# Shaping a minibinder against a Bacteroidota signal peptide protein

The target is a signal peptide protein from Bacteroidota, and the sequence used here may be a single domain of it.

Target sequence: MNRTFIALIFIFNFVFASSGQSPLGIWKTVDDESGKEKSYVEIFEKNGKLYGKVVKLLEGATTDVCTACKGTKKGKKLVGMEILWDLSKSGKVWDDGTIMDPKNGKEYSCKIELEGQDKLKVRGYLGFSLLGRTQTWFRVK

The binder is a helical miniprotein of 67 residues.

Starting design: MSEEDLMRAALKLLYAIATRDDRRARRSYRELVGMVRQSGFLDPQSLRELEALYSAYLRMRAAERGQ

Predicted structure:
């Protein structure tokens, strides 16, 4: 009975568990219905929490200002706007944050989790996580 | 169907689960599943999580009965 073959399988699995394990960086967002690329969003850390701001609009974007936003964001340009804020780390997930949809100005509870190195699962939900939508964002750099 | 209607239906289910009212839990679960399936803004993960929640409740109740 050859046990050497099993040990090689375990070693191989450890080699690929390194770089790109952080949500920090620039992510491409895609409209779920049209499949068109909407924007680049930069996720950054401030005081131990994650935030996200729009840094570029792509061909799938339907507007460049947030007319439906509330308060200081009303009528402001989307580029430079913070649309994700206050995510706290909880194991492999960052949760208890807020994401805002610029199309309607509505704010939702938010959690995010990496899937591999290049995908970010971003879930917005209505009070309970089971009433929500998950988008996949794709790492740019 | 409004986001408030979905929230109200979800609260009905959670209350039935918290009070161990099996008949109301089953009725509320079926109602909420129907609403989630008719919703245009909820995704399939919402349905999967709802089914997982109700399945967990049923397992808990079975364990409480000794099986």
């Amino acid at each position: 009975m050859n046990r050497t073959f099993i040990a090689l399988i375990f070693i191989f699995n450890f080699v690929f568990a390194s770089s790109g394990q952080s949500p920090l960086g620039i992510w491409k967002t895609v409209d779920d219905e049209s499949g068109k690329e909407k924007s680049y969003v930069e996720i950054f850390e401030k005081n131990g929490k994650l935030y996200g701001k729009v840094v570029k609009l792509l061909e799938g974007a339907t507007t460049d200002v947030c007319t439906a936003c509330k308060g200081t964001k009303k009528g402001k340009k989307l580029v430079g706007m913070e649309i994700l804020w206050d995510l706290s780390k909880s194991g492999k997930v960052w949760d208890d944050g807020t994401i805002m949809d610029p199309k309607n100005g509505k704010e939702y509870s938010c959690k995010i989790e990496l899937e591999g190195q290049d995908k970010l699962k971003v879930r917005g939900y209505l009070g309970f996580s089971l009433l929500g939508r998950t988008q996949t964002w794709f790492r740019v750099k | 169907m409004s986001e408030e209607d979905l929230m109200r239906a979800a609260l009905k289910l959670l209350y039935a689960i918290a009070t161990r009212d099996d008949r109301r839990a089953r009725r509320s679960y079926r109602e909420l599943v129907g609403m989630v399936r008719q919703s245009g803004f909820l995704d399939p993960q919402s349905l999967r999580e709802l089914e997982a929640l109700y399945s967990a409740y049923l397992r808990m109740r079975a364990a409480e009965r000794g099986q």

The site comprises the target's strand residues K106, Y108, R123 to L126 and G132 to T134, along with the loop from G127 to L131. It mixes positive charges with aromatic and aliphatic side chains, and its glycines leave stretches of backbone open to approach.

All structures and outcomes below are computed predictions, with no binding measurements behind them. Each trial makes one or more substitutions in the incumbent, the best design so far.

## Trial 1: L14→K, F41→L, D43→A

The binder receives L14→K in helix 1, plus F41→L and D43→A in the loop between helices 2 and 3. The starting design cannot be placed reliably on the target, so the old residues have no assignable contacts.

For binding to the target, the combination is predicted to be detrimental. The variant cannot be placed either, leaving no structural explanation. The starting design remains the incumbent.

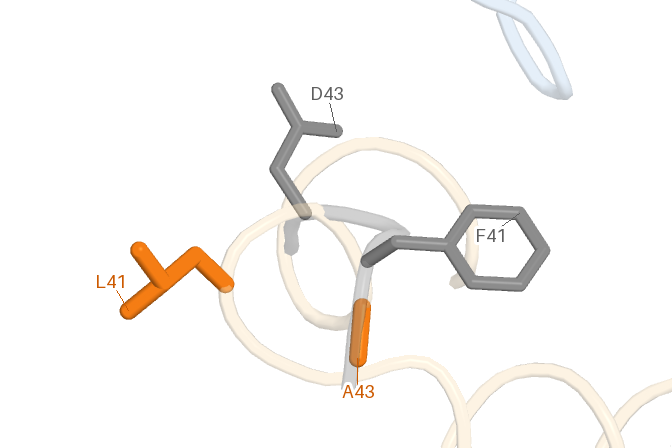
D43→A and F41→L, with the old binder laid onto the new pose and no target residue near enough to draw; close-ups show old side chains in gray, new ones in orange and target residues in blue. In every panel, a dashed line is a polar contact in that particular model; some don't hold up in repeat predictions, and the text doesn't count them.

## Trial 2: F41→W

F41→W enlarges an aromatic residue in the binder's loop that so far has no defined partners. Set against the incumbent, the variant shows superior predicted binding.

A credible complex now appears. W41 rests against the target's Y108, L126, G132 and R133, and its backbone hydrogen-bonds to R133. The broad indole ring probably covers this patch more fully than a phenyl ring can, helped by the absence of a side chain at G132. W41 is carried forward.

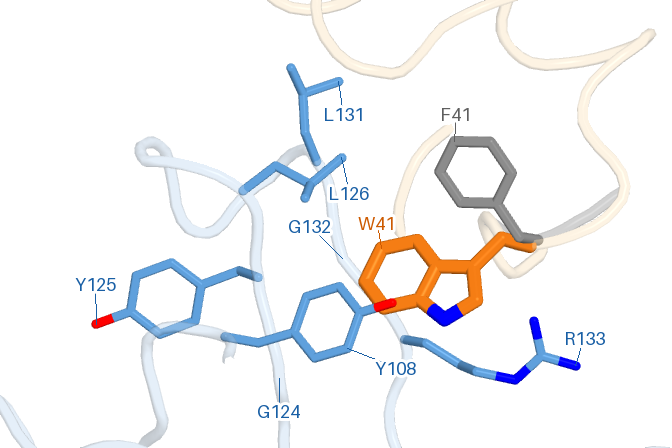
F41→W among target residues including Y108, L126, G132 and R133.

## Trial 3: E3→Q, W41→Y, S46→V

E3→Q neutralizes a helix 1 residue that forms a salt bridge with the target's K106 and touches L126. W41→Y shrinks the ring lying on Y108, L126, G132 and R133. In helix 3, S46→V replaces a serine that hydrogen-bonds to the target's R123 and the backbone of L130 and G132.

Our model estimates that these substitutions greatly diminish binding, and they are discarded. The binder no longer has a dependable position. The lost charge, ring area and hydroxyl could each contribute, but their effects cannot be separated.

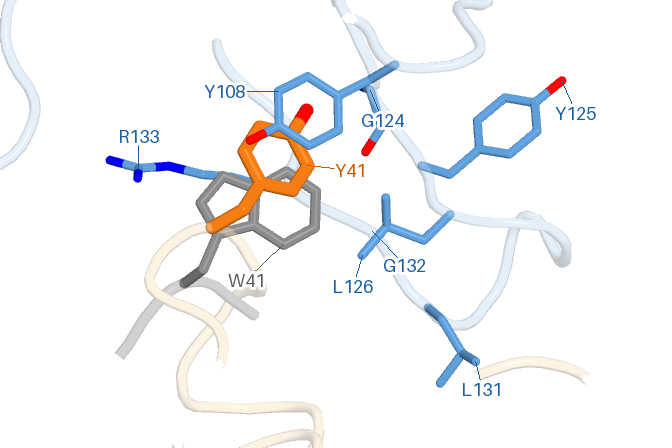
W41→Y beside target residues including Y108, L126 and R133.

## Trial 4: W41→R, L42→A, S55→E

W41→R replaces the indole on the target's Y108 patch, while L42→A trims the binder's neighboring leucine, which touches L131 and G132. S55→E alters a helix 3 position with no lasting target contact.

For the binder carrying these substitutions, predicted association is disfavored relative to the incumbent, which stays. No convincing complex emerges. A flexible arginine and a short alanine likely replace the loop's nonpolar surface poorly, and the target's R133 may repel the added positive charge.

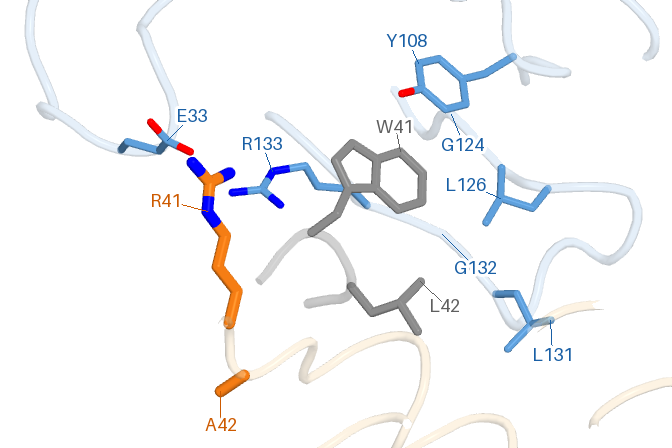
W41→R and L42→A, laid onto the earlier design's pose, near the target's Y108, L126, L131, G132 and R133.

## Trial 5: M7→L, A10→Y, E51→R

M7→L and A10→Y change helix 1, where M7 lies against the target's L126, G127 and F128, and A10 meets F128. E51→R reverses a charge in helix 3 that has no steady target partner. Once they are introduced, the modelled interaction strengthens, and all three are kept.

L7 touches L126, Y10 reaches the target's S129 and L130, and R51 stays out of contact. Elsewhere, the binder's L6 meets L126, and its V36 and S46 meet L131, while L14 leaves F128 and S46 loses its hydrogen bond to L130. Tyrosine's wider coverage of the target loop is a plausible benefit, though this trial does not isolate it.

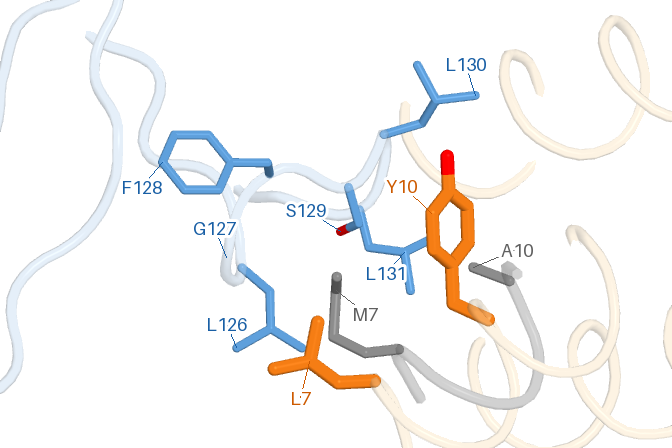
M7→L and A10→Y along target residues L126 to L131.

## Trial 6: V36→I

V36→I adds a carbon to a helix 2 side chain that touches the target's L131. For binding to the target, this substitution is predicted to be detrimental, so the incumbent stands.

I36 holds no steady contact, and the surrounding packing shifts. The binder's L7 gains F128, Y10 trades S129 for L131, and W41 gains G124, while L6 leaves L126 and S46 leaves L131. In this sequence context, the extra bulk may seat the binder less favorably.

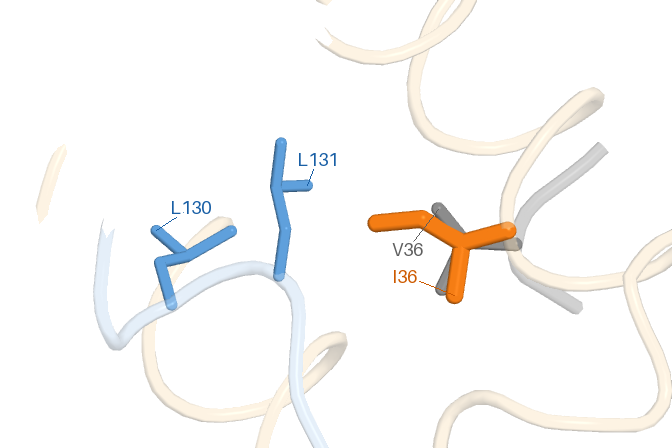
V36→I near the target's L130 and L131.

## Trial 7: V36→I, Q38→R, R65→K

V36→I now comes with Q38→R in helix 2 and R65→K in helix 3. Of the old residues, only V36 steadily touches the target, at L131. Set against the incumbent, the variant is computed to bind less well and is dropped.

None of the new side chains engages the target. Packing shifts much as in trial 6, although the binder's S46 regains its hydrogen bond to the L130 backbone. The resemblance suggests that I36 drives the rearrangement.

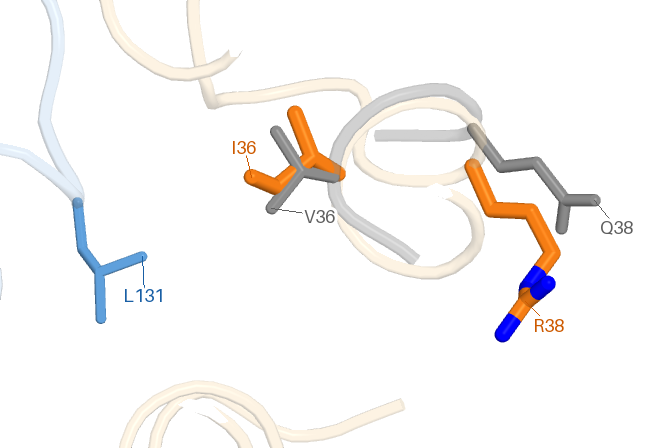
V36→I and Q38→R with the target's L131.

## Trial 8: Y10→S

Y10→S keeps a hydroxyl but removes the binder's ring that lies against the target's S129 and L130. Our model estimates that this sharply diminishes binding.

The variant has no reliable docking position. The ring's bulk and reach probably matter, since serine is too short and polar to cover a leucine-bearing loop. Alanine here did allow a defined complex before trial 5, so the need for a ring may depend on its neighbors. Y10 stays.

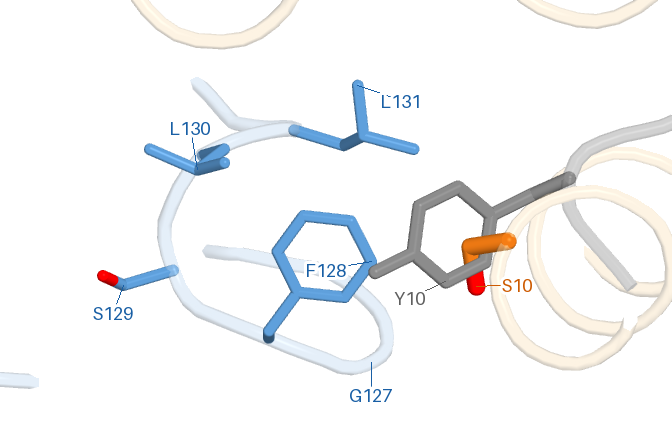
Y10→S beside target residues G127 to L131.

## Trial 9: G40→P

G40→P changes a binder loop residue whose backbone hydrogen-bonds to the target's R133. Once proline is introduced, the predicted interaction strengthens, and the variant becomes the incumbent.

P40 only grazes R133, and the binder's L6 loses contact with L126, so added contacts do not explain the gain. Glycine allows many backbone conformations and proline few. Proline may therefore hold the loop in a shape that presents W41 to the target.

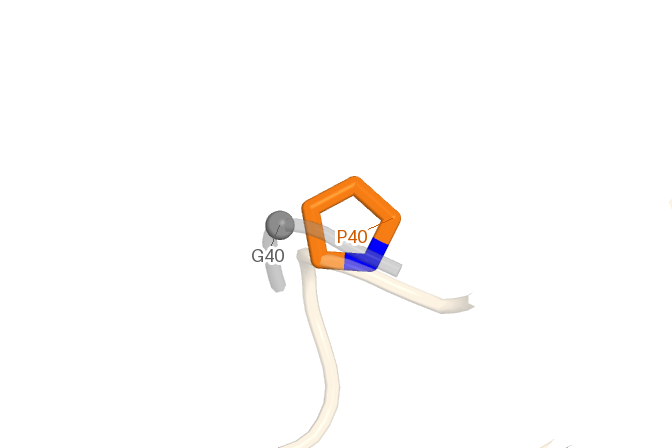
G40→P, with no target residue near enough to draw.

## Trial 10: P44→A

P44→A replaces a proline at the start of the binder's helix 3 that has no persistent target contact. For the binder carrying it, predicted association is strongly disfavored relative to the incumbent, and the variant is set aside.

A44 also makes no steady contact, while the binder's L11 loses its packing against the target's F128. That hardly explains so large a drop. An effect on backbone shape in this particular sequence is possible.

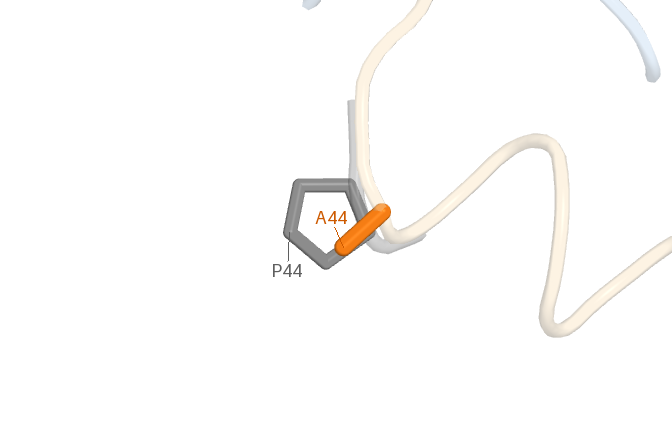
P44→A, with no target residue within drawing range.

## Trial 11: E3→I, L7→Q, L14→M

E3→I, L7→Q and L14→M all fall in helix 1. In the incumbent, E3 pairs with the target's K106 and touches L126, L7 rests on F128, and L14 brushes F128. For binding to the target, the set is predicted to be detrimental, and it is not retained.

I3 still touches L126 but cannot form the salt bridge. Q7 merely skims L126, M14 has no steady partner, and the binder's L6 regains L126. Losing both the charge pair and the nonpolar cover for F128 likely outweighs that recovery.

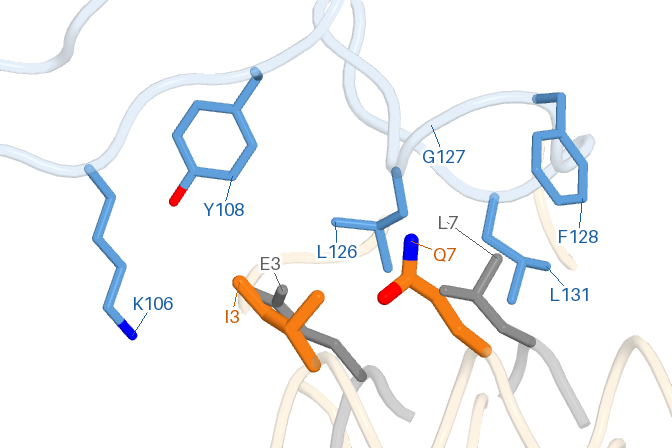
E3→I and L7→Q near target residues including K106, L126 and F128.

## Trial 12: Q38→R

Q38→R is tried alone, at a helix 2 position with no sustained target contact. Set against the incumbent, the variant shows far inferior predicted binding, so Q38 stays.

R38 makes no steady contact either, and the contacts offer no explanation. One possibility is that extra positive charge here is unwelcome on approach to a site bearing lysine and arginines.

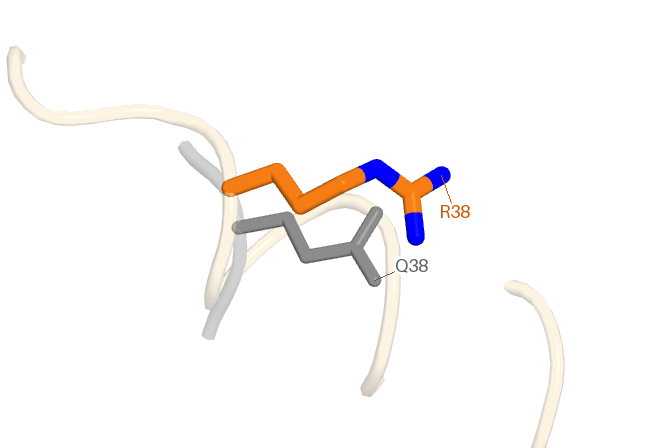
Q38→R, with no target residue close enough to show.

## Trial 13: D43→Q

D43→Q alters a binder loop residue that forms a salt bridge with the target's R123, leans on R133 and hydrogen-bonds to the backbone of T134. Its own backbone also pairs with that of G132. Our model estimates that the substitution greatly diminishes binding.

No trustworthy complex remains. Glutamine can still form hydrogen bonds, but it is neutral and one carbon longer. The position probably needs aspartate's charge, its short reach, or both, and D43 is retained.

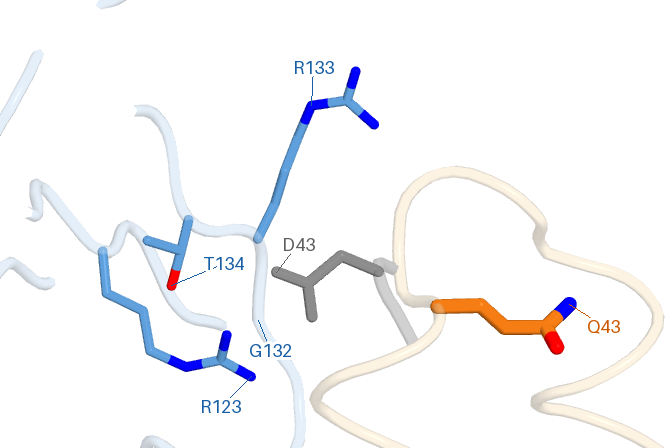
D43→Q, laid onto the earlier design's pose, with the target's R123, G132, R133 and T134.

## Trial 14: W41→E, D43→Q, S46→I

W41→E puts a carboxylate where the indole covers the target's Y108 and L126. D43→Q and S46→I change binder residues that engage R123 and the nearby target backbone. For the binder carrying all three, computed association is heavily disfavored relative to the incumbent, which is kept.

The variant cannot be placed with confidence. D43→Q alone already has that effect, so this trial says little about the other two, although both look chemically ill suited to their surroundings.

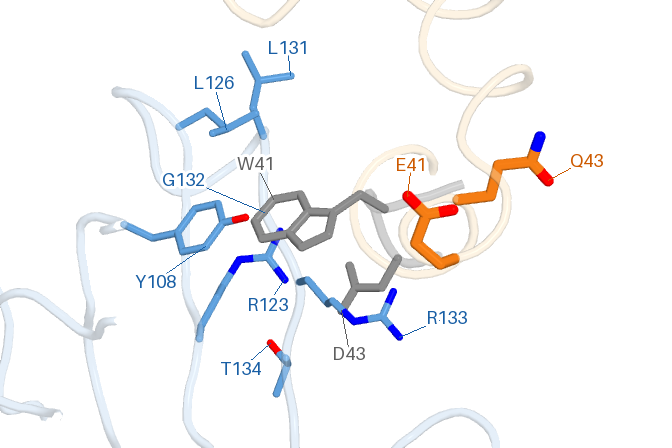
W41→E and D43→Q, laid onto the earlier design's pose, near the target's Y108, R123, L126, R133 and T134.

## Trial 15: E3→A, L14→H, L42→F

E3→A removes the binder's partner for the target's K106, and L14→H changes a residue lightly touching F128. L42→F puts a ring where leucine fits against L131 and G132. Once these are introduced, the modelled interaction weakens severely, and the incumbent is unchanged.

The binding geometry becomes uncertain. Phenylalanine may crowd the target backbone, and the missing salt bridge may add to the cost, but no single substitution can be blamed.

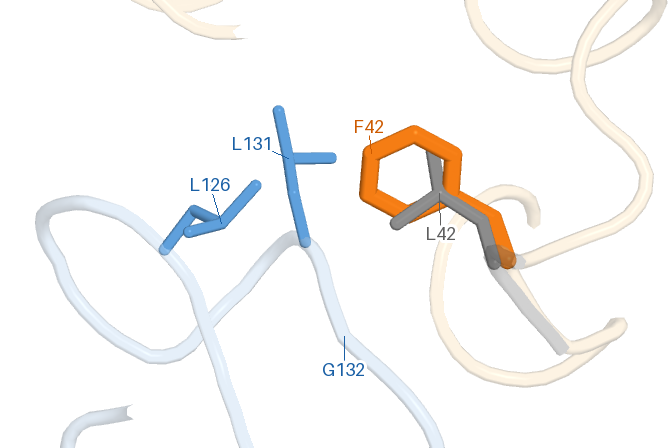
L42→F beside the target's L126, L131 and G132.

## Trial 16: V36→I, P44→A, S55→A

V36→I, P44→A and S55→A are made together. The binder's V36 now only brushes the target's L131, while P44 and S55 have no steady target partners. For binding to the target, the combination is predicted to be beneficial, and it is carried forward.

I36 grazes the target's L130, and neither alanine makes lasting contact, so the contacts leave the gain unexplained. V36→I alone lowers predicted binding in an earlier incumbent, and P44→A alone lowers it greatly in this one. Alanine at 55 may stabilize helix 3, or the three may adjust helix packing together, but S55→A is never tested separately.

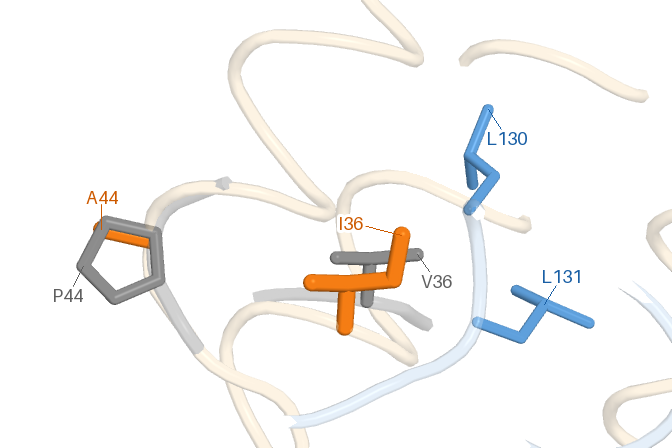
V36→I and P44→A with the target's L130 and L131.

## The final design and what the target wants

The best design overall comes from trial 16: MSEEDLLRAYLKLLYAIATRDDRRARRSYRELVGMIRQSPWLDAQSLRELRALYAAYLRMRAAERGQ

It carries M7→L, A10→Y, V36→I, G40→P, F41→W, P44→A, E51→R and S55→A. Its predicted binding is far better than the starting design's, and its interface is modelled with confidence.

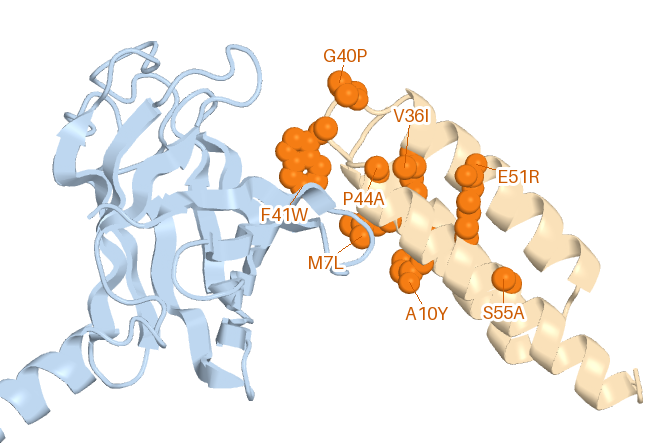
The whole final complex, with the target in pale blue, the binder in pale orange and side chains that differ from the start as orange spheres.

The predictions favor a binder loop anchored on the target's strands. Position 41 wants tryptophan, spread across Y108, G124 to L126, G132 and R133. Position 43 wants aspartate to engage R123 and the target backbone. Leucine at 42 fits against L131 and G132, and proline at 40 helps, perhaps by stiffening the loop.

The helices appear to need nonpolar bulk facing the target's loop. The binder's L7, L11 and L14 gather around F128, Y10 spans F128, L130 and L131, and E49 and L50 lie against L130. Polar residues complete the fit: the binder's E3 pairs with K106, Q45 hydrogen-bonds to R123 and T134, and S46 to R123 and the target backbone. None of these three is tested alone, so their individual importance is less certain.

The predictions disfavor serine at 10, glutamine at 43 and arginine at 38, as well as every tested combination that replaces E3, W41, L42 or S46. Positions with little direct contact, such as 36 and 44, are best judged in context, because substitutions that lower predicted binding alone can belong to a favorable combination.